# Building a Minibinder Against a Bacterial Sigma-24 Subunit

## The target surface

The surface covered by this binder is almost entirely helical, and it mixes nonpolar side chains with charges of both signs. It belongs to the sigma-24 subunit of RNA polymerase, ECF subfamily, from a bacterial candidate phylum; the sequence shown may be one domain of it. Sigma factors guide RNA polymerase to promoters.

Target sequence: MNTKSREYKNLSDEEIVKLVISKDHNLYEFLVRRYQKKLLSYVGYYIPDYDKAADVVQDVFIKSYINLQGFNSHLKFSSWLYRIAHNESINAIKKYHREVSLEGNENFEAVFLDHTKNIEEIFEKKELRENLKRAVHRLPFKYEEVIILYYFEEKSYEEISDVLRISLGAVGTRINRAKKMLVELYTQHP

Starting minibinder, 64 residues: MKEFTKKEQKKIEKIALKAYEENGKSPLYAVSAVKDKYPNEVAEQMLKYLLVLVYGKNAKFFFQ

Backbone model:
């Protein structure tokens, strides 16, 4: 009996999804165990309150399970799951009244051109990344989300493109602009 | 959003709880049984409700 449980731990996400649909709904538990800490961390960047973030993650797993047959196997399951988590994070920001910057100062690029190397170094050092979270929350939201996905969740450009439904070019442009804006915000209030 | 009478809600609860008990106390099977007969929105509401009934107000995940 437990031999099958150990076997399922080694299957890909996509293989488990097929088995959840065709064989045993309870196999979804392996996906929950794989992702619950990752999603809690991800949602927590948007909603720092642990209890609120945990409620959001529960909603993510409920929605993803119910909509599992709509999962497109041309997409990584992780990217699909993060799309749901991204949407639920946006809903939670609105529900819990977190302040969101809607539009950035386009002149940030001109101000920050010479300082972007310093911000890359800060992202590389884990202890400094915690100091950046406040500044990241002050970015316009379209820049906040790419910084979270790229630097904190360590997603590739392709994965970010899939999660946010934007082009690879747009990912790169937003990350570069976000870094420049973040340098300004961080040097003002480290 | 669909409004259900107390009678219809109890019918949905019975479907969910029956599948739950018959499948090793699985909330996933309970939701699937509701999803077979009702729209996804109803199944979402019922799963949230079942998690509170089974695990209490502070249920955070299907597994602890």
């Amino acid at each position: 009996m437990n031999t099958k449980s150990r076997e399922y731990k080694n299957l890909s996400d996509e293989e488990i999804v097929k088995l959840v649909i065709s064989k045993d709904h309870n196999l979804y538990e392996f996906l929950v165990r794989r992702y619950q800490k990752k999603l809690l961390s991800y949602v927590g960047y948007y909603i720092p309150d642990y209890d609120k973030a945990a409620d959001v993650v529960q909603d993510v797993f409920i929605k993803s399970y119910i909509n599992l047959q709509g999962f497109n196997s041309h997409l990584k399951f992780s990217s699909w799951l993060y799309r749901i988590a991204h949407n639920e994070s946006i809903n939670a920001i609105k529900k819990y009244h977190r302040e969101v910057s809607l539009e950035g100062n386009e002149n940030f690029e001109a101000v920050f051109l010479d300082h972007t190397k310093n911000i890359e170094e800060i992202f590389e050092k884990k202890e400094l990344r915690e100091n950046l979270k406040r500044a990241v929350h002050r970015l316009p939201f379209k820049y906040e989300e790419v910084i979270i996905l790229y630097y904190f969740e360590e997603k590739s450009y392709e994965e970010i493109s899939d999660v946010l439904r934007i082009s690879l070019g747009a990912v790169g442009t937003r990350i570069n602009r976000a870094k420049k804006m973040l340098v300004e915000l961080y040097t003002q209030h480290p | 959003m669909k409004e259900f009478t107390k009678k219809e809600q109890k019918k949905i609860e019975k479907i969910a709880l029956k599948a739950y008990e018959e499948n090793g106390k699985s909330p996933l099977y309970a939701v699937s049984a509701v999803k077979d007969k009702y729209p996804n929105e109803v199944a979402e509401q019922m799963l949230k409700y079942l998690l509170v009934l089974v695990y209490g107000k502070n249920a955070k995940f299907f597994f602890q």

In the starting design, binder helix 2 lay against target His25, Tyr65 and Ile66. Binder helix 3 covered target Ile62 and Ile66 and paired its charges with target Asp59 and Lys63. The binder's C-terminal loop reached target Glu29, Val32 and Ala54. All structures and binding outcomes described here are computed predictions, not measurements.

Each mutant below was built on the best design so far, called the incumbent. The starting design was the first to hold that place.

## Helix 2 and the loop before it

On the matter of Leu28Gln and Lys35Ile in helix 2 with Glu44Tyr in helix 3, binding was predicted to suffer badly, and the incumbent stood. Leu28 had rested against target His25 and Tyr65, its backbone hydrogen-bonded to Tyr65. Lys35 had lain along target Ile66, while Glu44 had touched target Ile62 and Ile66 and formed a salt bridge with Lys63. The mutant gave no trustworthy pose, so its new contacts are unknown. One plausible factor is that polar glutamine suits the ring of Tyr65 less well than leucine.

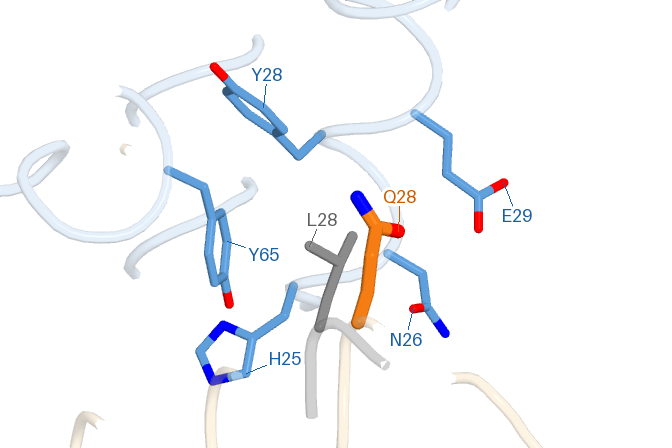
Leu28Gln modelled onto the starting pose, with the old side chain gray, the new one orange, and target residues including His25 and Tyr65 blue. These views use one predicted model apiece and draw its polar contacts as dashes; the discussion ignores those that don't recur across predictions.

The complex formed by the target and the mutant bearing Ser26Asp, Leu28Gln, Asn40Phe and Phe61Trp was likely much looser than with the incumbent, which was kept. Ser26, in the loop before helix 2, had hydrogen-bonded to target Asn26. Asn40, in helix 3, had touched target Ile66 and hydrogen-bonded to target Asn67; Phe61, in the C-terminal loop, had only grazed target Gln36 and Gln58. Again the model settled on no reliable arrangement. Phenylalanine's side chain cannot hydrogen-bond as asparagine's does, which may have cost the link to Asn67, but four mutations came together.

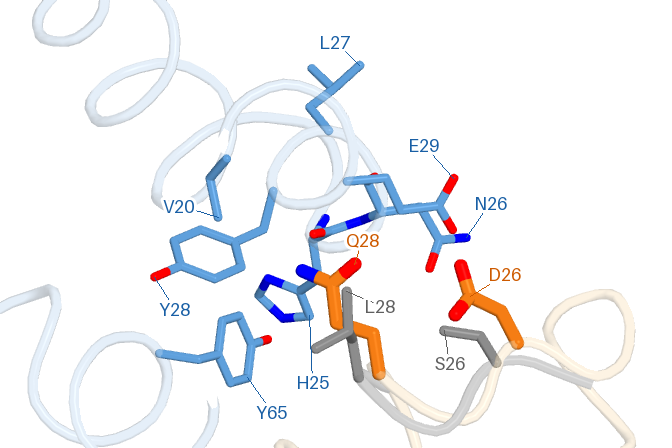
Ser26Asp and Leu28Gln modelled onto the starting pose, near target Asn26, His25 and Tyr65.

Logged: Tyr29Phe in helix 2, with Ala59Thr, Lys60Thr and Phe61Leu in the C-terminal loop. Predicted affinity for the target: much worsened, with no change of incumbent. Tyr29 had hydrogen-bonded to target Asp24 and covered His25 and Asn26. Lys60 had rested on target Ala54 and paired with Asp55, while Ala59 had made only slight contact with Gln58. The mutant's pose was too uncertain to read. Phenylalanine lacks tyrosine's hydroxyl, so it could not have kept the bond to Asp24, a likely but unisolated part of the loss.

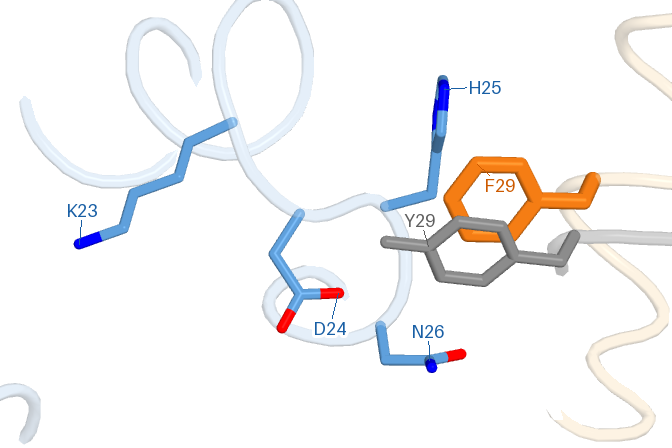
Tyr29Phe beside target Lys23, Asp24, His25 and Asn26.

## The C-terminal loop

With Lys60Leu and Phe61Val, the binder was expected to bind much less tightly, and the incumbent remained. These neighbours sit in the loop that follows helix 3. Lys60 had supplied the salt bridge to target Asp55 and lain against Ala54, and Phe61 had skimmed Gln36 and Gln58. No dependable pose emerged for the pair. Leucine carries no charge and so cannot replace the salt bridge, which may have contributed; valine's share cannot be separated from it.

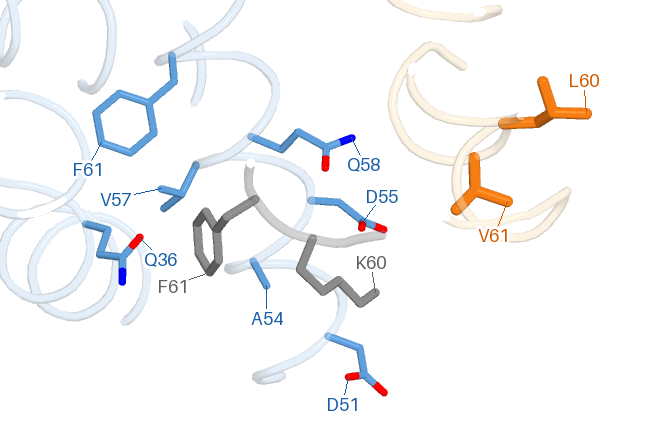
Lys60Leu and Phe61Val modelled onto the starting pose, near target Ala54, Asp55 and Gln58.

On the matter of Ala43Pro and Leu47Ile in helix 3 with Lys60Glu in the loop, binding was predicted to suffer severely, and the mutant was set aside. Ala43 had made a slight contact with target Ile66, and Leu47 had covered target Ile62. The replacements could not be placed with confidence. Glutamate at position 60 would bring a negative charge towards negative target Asp55, a probable source of repulsion, though the two helix mutations may have mattered as much.

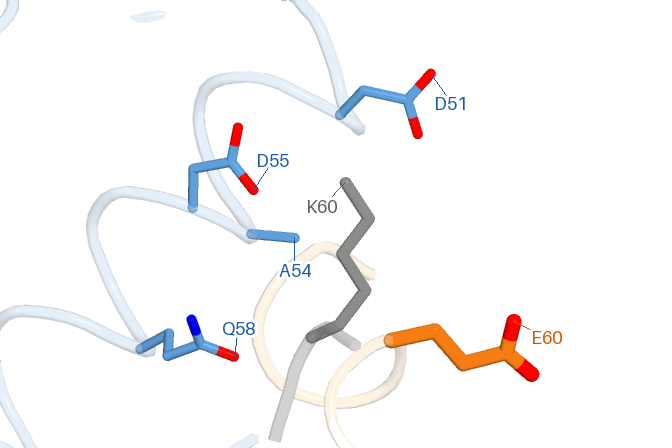
Lys60Glu modelled onto the starting pose, near target Asp51, Ala54, Asp55 and Gln58.

## Helices 2 and 3 around Ile62, Tyr65 and Ile66

The complex formed by the target and the mutant bearing Ser26Asn, Val31Ile and Leu47Phe was likely much tighter than with the incumbent, and this mutant took its place. Asn26 kept the hydrogen bond to target Asn26. Ile31, in helix 2, stayed against target Tyr65 but lost the contact Val31 had made with Ile66. Phe47 covered Tyr65 and Ile66 as well as Ile62, and binder Met1 now reached target Asp59. The wider nonpolar contact from position 47 may have helped, but the three mutations were not tested apart.

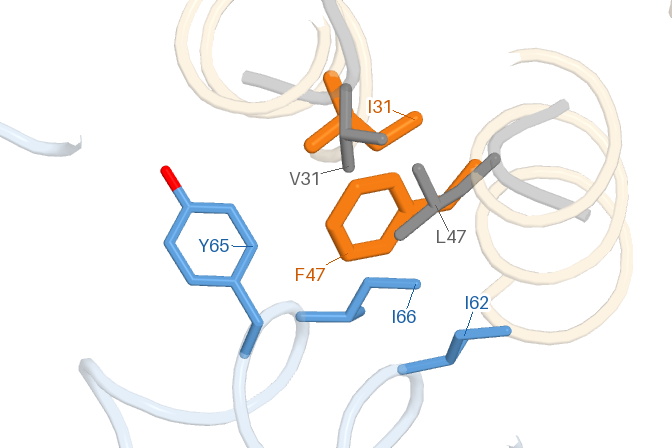
Val31Ile and Leu47Phe facing target Ile62, Tyr65 and Ile66.

Logged: Phe47Leu in helix 3, a return to the original residue, and Phe63Thr near the C-terminus. Predicted affinity for the target: improved, and the mutant became the incumbent. Leu47 now held all three of target Ile62, Tyr65 and Ile66, where in the starting design it had covered Ile62 alone. Ile31 regained Ile66. Thr63, by contrast, gave up Phe63's cover of target Glu29 and Val32 for passing contacts. Leucine is nonpolar like phenylalanine, which may be why position 47 kept its hold; the gain itself cannot be assigned to either mutation.

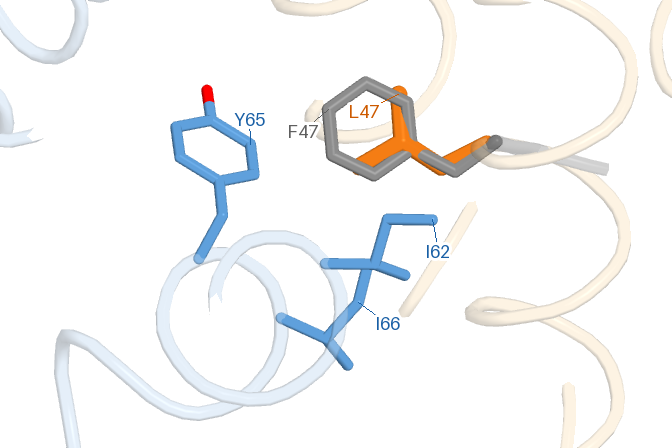
Phe47Leu against target Ile62, Tyr65 and Ile66.

With Ile31Phe and Ser32Trp in helix 2 and Phe62Leu in the C-terminal loop, the binder was expected to bind much less tightly, so the incumbent held. Ile31 had covered target Tyr65 and Ile66. Ser32 had touched target His25 and hydrogen-bonded to Tyr65, and Phe62 had sat among target Tyr28, Val32 and Phe61. The mutant's interface could not be modelled reliably. Tryptophan is far larger than serine and may have been hard to fit between the helices, but the other two changes are equally open to blame.

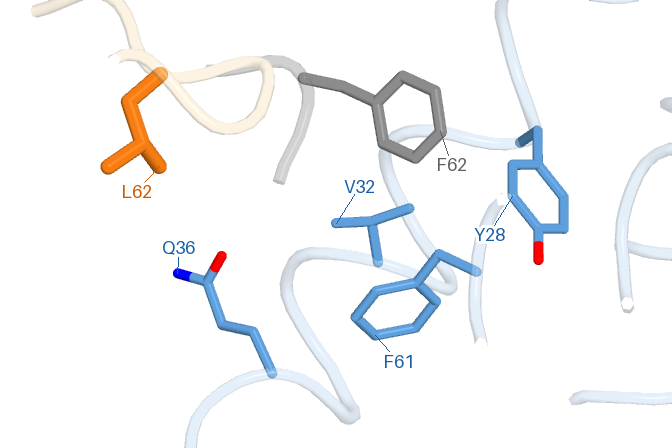
Phe62Leu modelled onto the incumbent's pose, near target Tyr28, Val32 and Phe61.

## The C-terminal loop and the face of helix 3

On the matter of Val52Arg and Val54Lys late in helix 3, with Ala59Pro and Thr63Phe in the loop after it, binding was predicted to improve, and the mutant became the incumbent. Neither Arg52 nor Lys54 made steady contact with the target, and nor had the valines. Pro59 gained only a light touch on target Gln58. Phe63, the original residue restored, again covered target Glu29. These contacts do not fully explain the gain, particularly since the incumbent had itself advanced with Thr63.

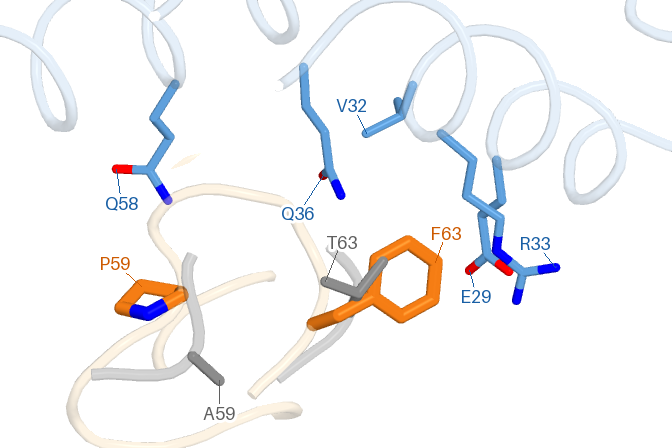
Ala59Pro and Thr63Phe near target Gln58, Glu29 and Val32.

The complex formed by the target and the mutant bearing Tyr29Leu and Leu47Glu was likely much looser than with the incumbent, which was retained. Tyr29's side chain had been hydrogen-bonding to target Asp24 and to the backbone of His25, while Leu47 had covered Ile62, Tyr65 and Ile66. No convincing pose was found. Glutamate would place a charge among largely nonpolar neighbours, a likely penalty, although losing Tyr29 could also have been costly.

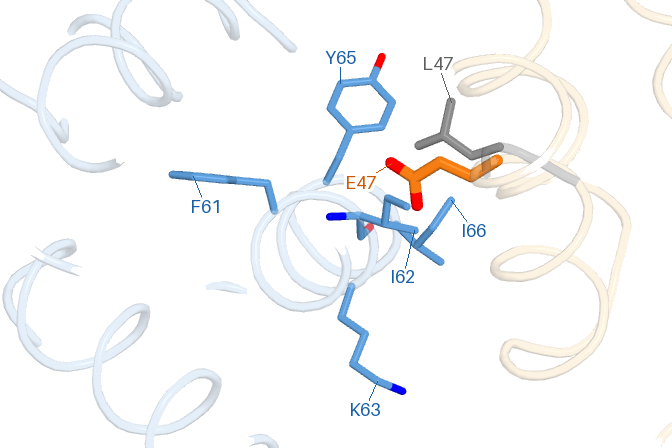
Leu47Glu modelled onto the incumbent's pose, near target Ile62, Tyr65 and Ile66.

Logged: Leu28Val in helix 2, Asn40Pro in helix 3 and Phe61Leu in the C-terminal loop. Predicted affinity for the target: worsened, plainly rather than drastically, and the incumbent stayed. Val28 still touched target His25 and Tyr65 but lost its backbone hydrogen bond to Tyr65. Pro40 lost the hydrogen bond to target Asn67. Phe61 had covered target Gln36, Ala54 and Val57; Leu61 only brushed Gln58. Leucine, smaller and without a ring, probably filled that site less well, but it was one change of three.

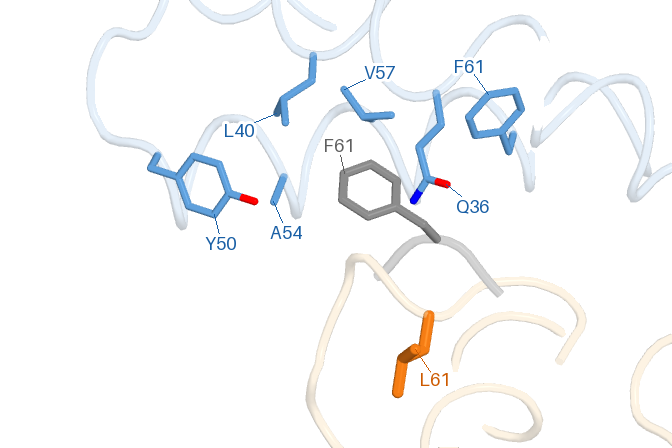
Phe61Leu near target Gln36, Ala54, Val57 and Phe61.

With Leu51Tyr in helix 3 and Phe62Glu in the C-terminal loop, the binder was expected to bind much less tightly, and it was not carried forward. Leu51 had rested on target Ile62, and Phe62 on target Val32 and Phe61. In the mutant the whole pose shifted, and neither new residue kept steady contact with the target. Charged glutamate is a poor match for the nonpolar pair Val32 and Phe61, which may explain part of the loss.

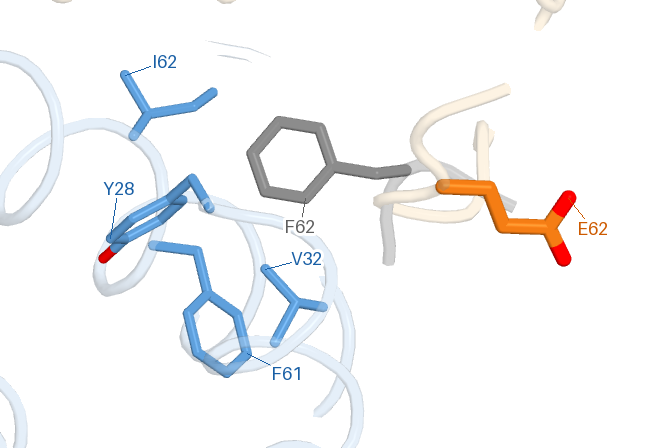
Phe62Glu near target Tyr28, Val32, Phe61 and Ile62.

## Helix 2, helix 3 and the two ends of the chain

On the matter of Tyr29Trp in helix 2, Leu51Arg in helix 3, and Pro59Ile and Phe61Pro in the loop, binding was predicted to suffer heavily, and the incumbent survived. Trp29 kept target His25 but lost Asn26 and both hydrogen bonds. Arg51 gave up Ile62 for a faint contact with Gln58, and Pro61 kept Gln36 and Ala54 but lost Val57. Ile59 still only grazed Gln58. Met1 also came away from target Asp59 and Ile62. Proline is smaller than phenylalanine and lacks its ring, a possible reason for the thinner contact at position 61.

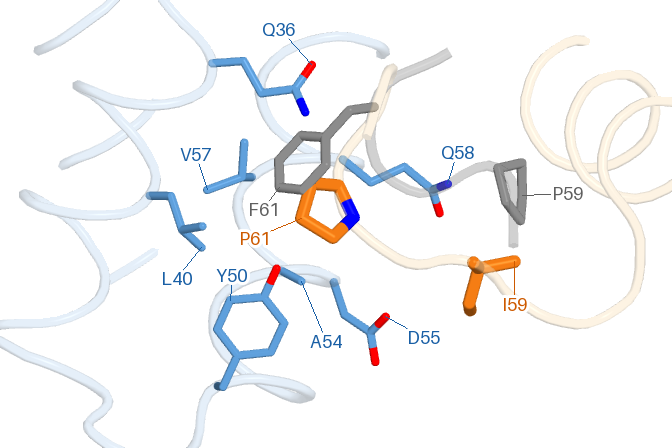
Pro59Ile and Phe61Pro near target Gln36, Ala54, Val57 and Gln58.

The complex formed by the target and the mutant bearing Met1Ile at the N-terminus, Asn26Gln before helix 2, and Leu47Ala and Leu51Arg in helix 3 was likely much looser than with the incumbent, which kept its place. Arg51 formed salt bridges with target Asp55 and Asp59, yet the pose shifted. Ile1 lost steady contact, Gln26 lost its hydrogen bond to target Asn26, and Ala47 held only Ile62. Alanine's small side chain probably could not span the patch that leucine had covered; the new salt bridges did not make up for the combined losses.

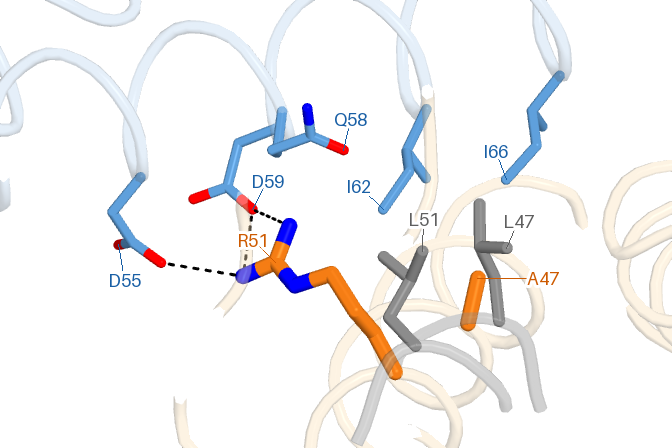
Leu47Ala and Leu51Arg in the mutant's pose, with the old binder laid over it, near target Asp55, Asp59, Ile62 and Ile66.

Logged: Tyr29Ala in helix 2, Ala43Ser in helix 3, and Phe62Tyr and Phe63Tyr in the C-terminal loop. Predicted affinity for the target: much worsened, leaving the incumbent in place. Ala43 had rested on target Ile66, Phe62 on Val32 and Phe61, and Phe63 on Glu29. The model offered no pose worth interpreting. Alanine cannot make the side-chain hydrogen bonds that Tyr29 had made to Asp24 and the His25 backbone, a likely contributor; the effect of the added hydroxyls in the loop remains unresolved.

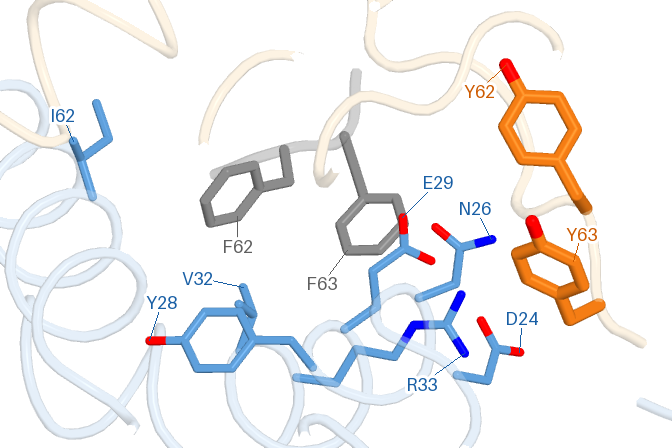
Phe62Tyr and Phe63Tyr modelled onto the incumbent's pose, near target Glu29, Val32 and Tyr28.

With Asn26Asp before helix 2, Glu41Asp in helix 3 and Pro59Gly in the loop, the binder was expected to bind about as tightly as before, so the incumbent was not replaced. Asp26 kept the hydrogen bond to target Asn26. Position 41 had no steady target contact before or after, and Gly59 brushed Gln58 much as Pro59 had. Aspartate is close to asparagine in size and can also hydrogen-bond, which may be why the exchange was tolerated.

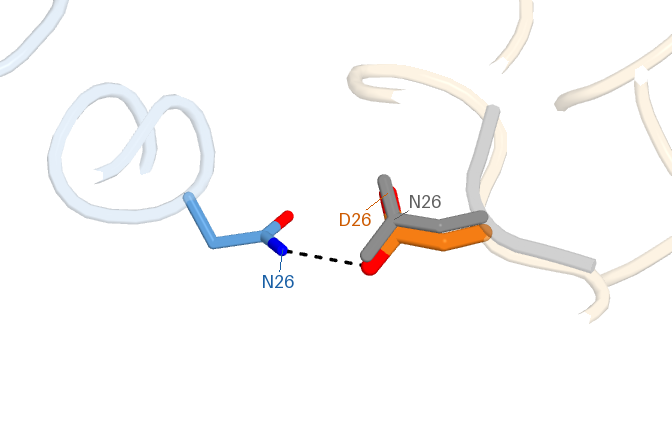
Asn26Asp beside target Asn26.

On the matter of Ser32Glu and Lys37Ser in helix 2 with Asn40Pro in helix 3, binding was predicted to suffer greatly, and the incumbent stood. Glu32 kept both the contact with target His25 and the hydrogen bond to Tyr65, and position 37 never had steady contact. Pro40, however, lost the hydrogen bond to target Asn67 and most of its contact with Ile66, and Met1 left Asp59 and Ile62. Proline's side chain cannot hydrogen-bond, which accounts for the Asn67 loss but perhaps not for the full size of the drop.

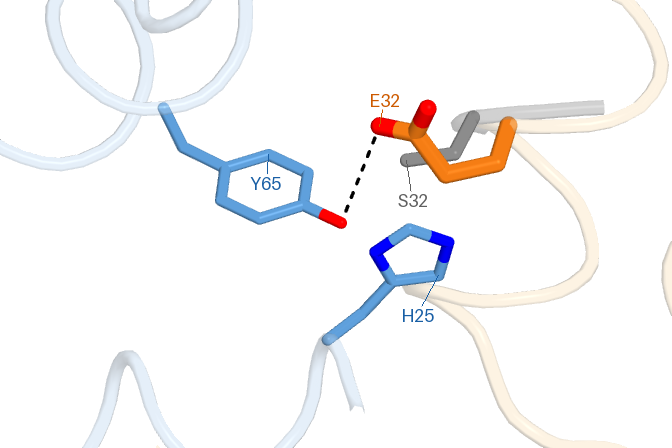
Ser32Glu near target His25 and Tyr65.

## What this target wants from a binder

The best design overall was the mutant that brought in Arg52, Lys54, Pro59 and Phe63. It differs from the start by Ser26Asn, Val31Ile, Val52Arg, Val54Lys and Ala59Pro, and it was predicted to bind much more tightly, through a confidently modelled interface.

Final sequence: MKEFTKKEQKKIEKIALKAYEENGKNPLYAISAVKDKYPNEVAEQMLKYLLRLKYGKNPKFFFQ

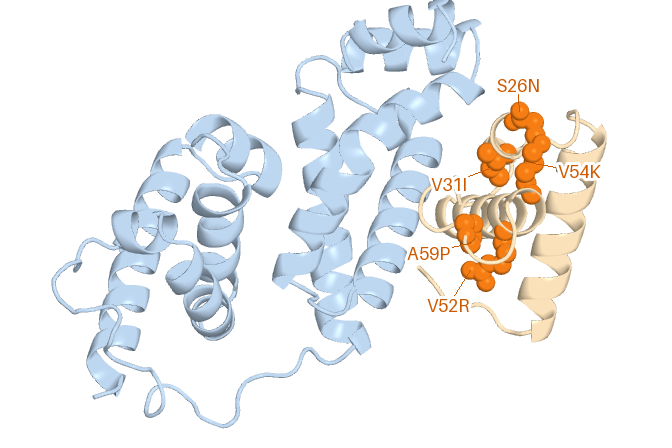
The whole final complex, with the target pale blue, the binder pale orange, and side chains that differ from the start shown as orange spheres.

The predictions favor a nonpolar core on the binder's two helices. Leu28, Ile31, Leu47 and Leu51 cover target His25, Ile62, Tyr65 and Ile66. Position 47 accepted leucine or phenylalanine, whereas isoleucine, alanine and glutamate appeared only in losing mutants. Arginine at 51 failed in two combinations, even when it found acidic partners.

Around that core, specific polar contacts seem worth keeping: Tyr29 to target Asp24 and the His25 backbone, Asn40 to Asn67, and Glu44 to Lys63. Every replacement tried at these three positions sat in a losing mutant. Lys48, paired with Asp59, was never tested. At position 26, asparagine or aspartate can serve, though aspartate also appeared in one losing group.

In the C-terminal loop, the predictions favor aromatic Phe61 and Phe62, and they caution against charge at 62. Position 63 is less clear, since both phenylalanine and threonine appeared in improved designs. Proline or glycine was acceptable at 59. Replacing Lys60 always accompanied a loss, but its salt bridge is absent from the final interface, so its value is uncertain.

Because mutations were always combined, these are preferences of the predictions, not proven rules for any single residue.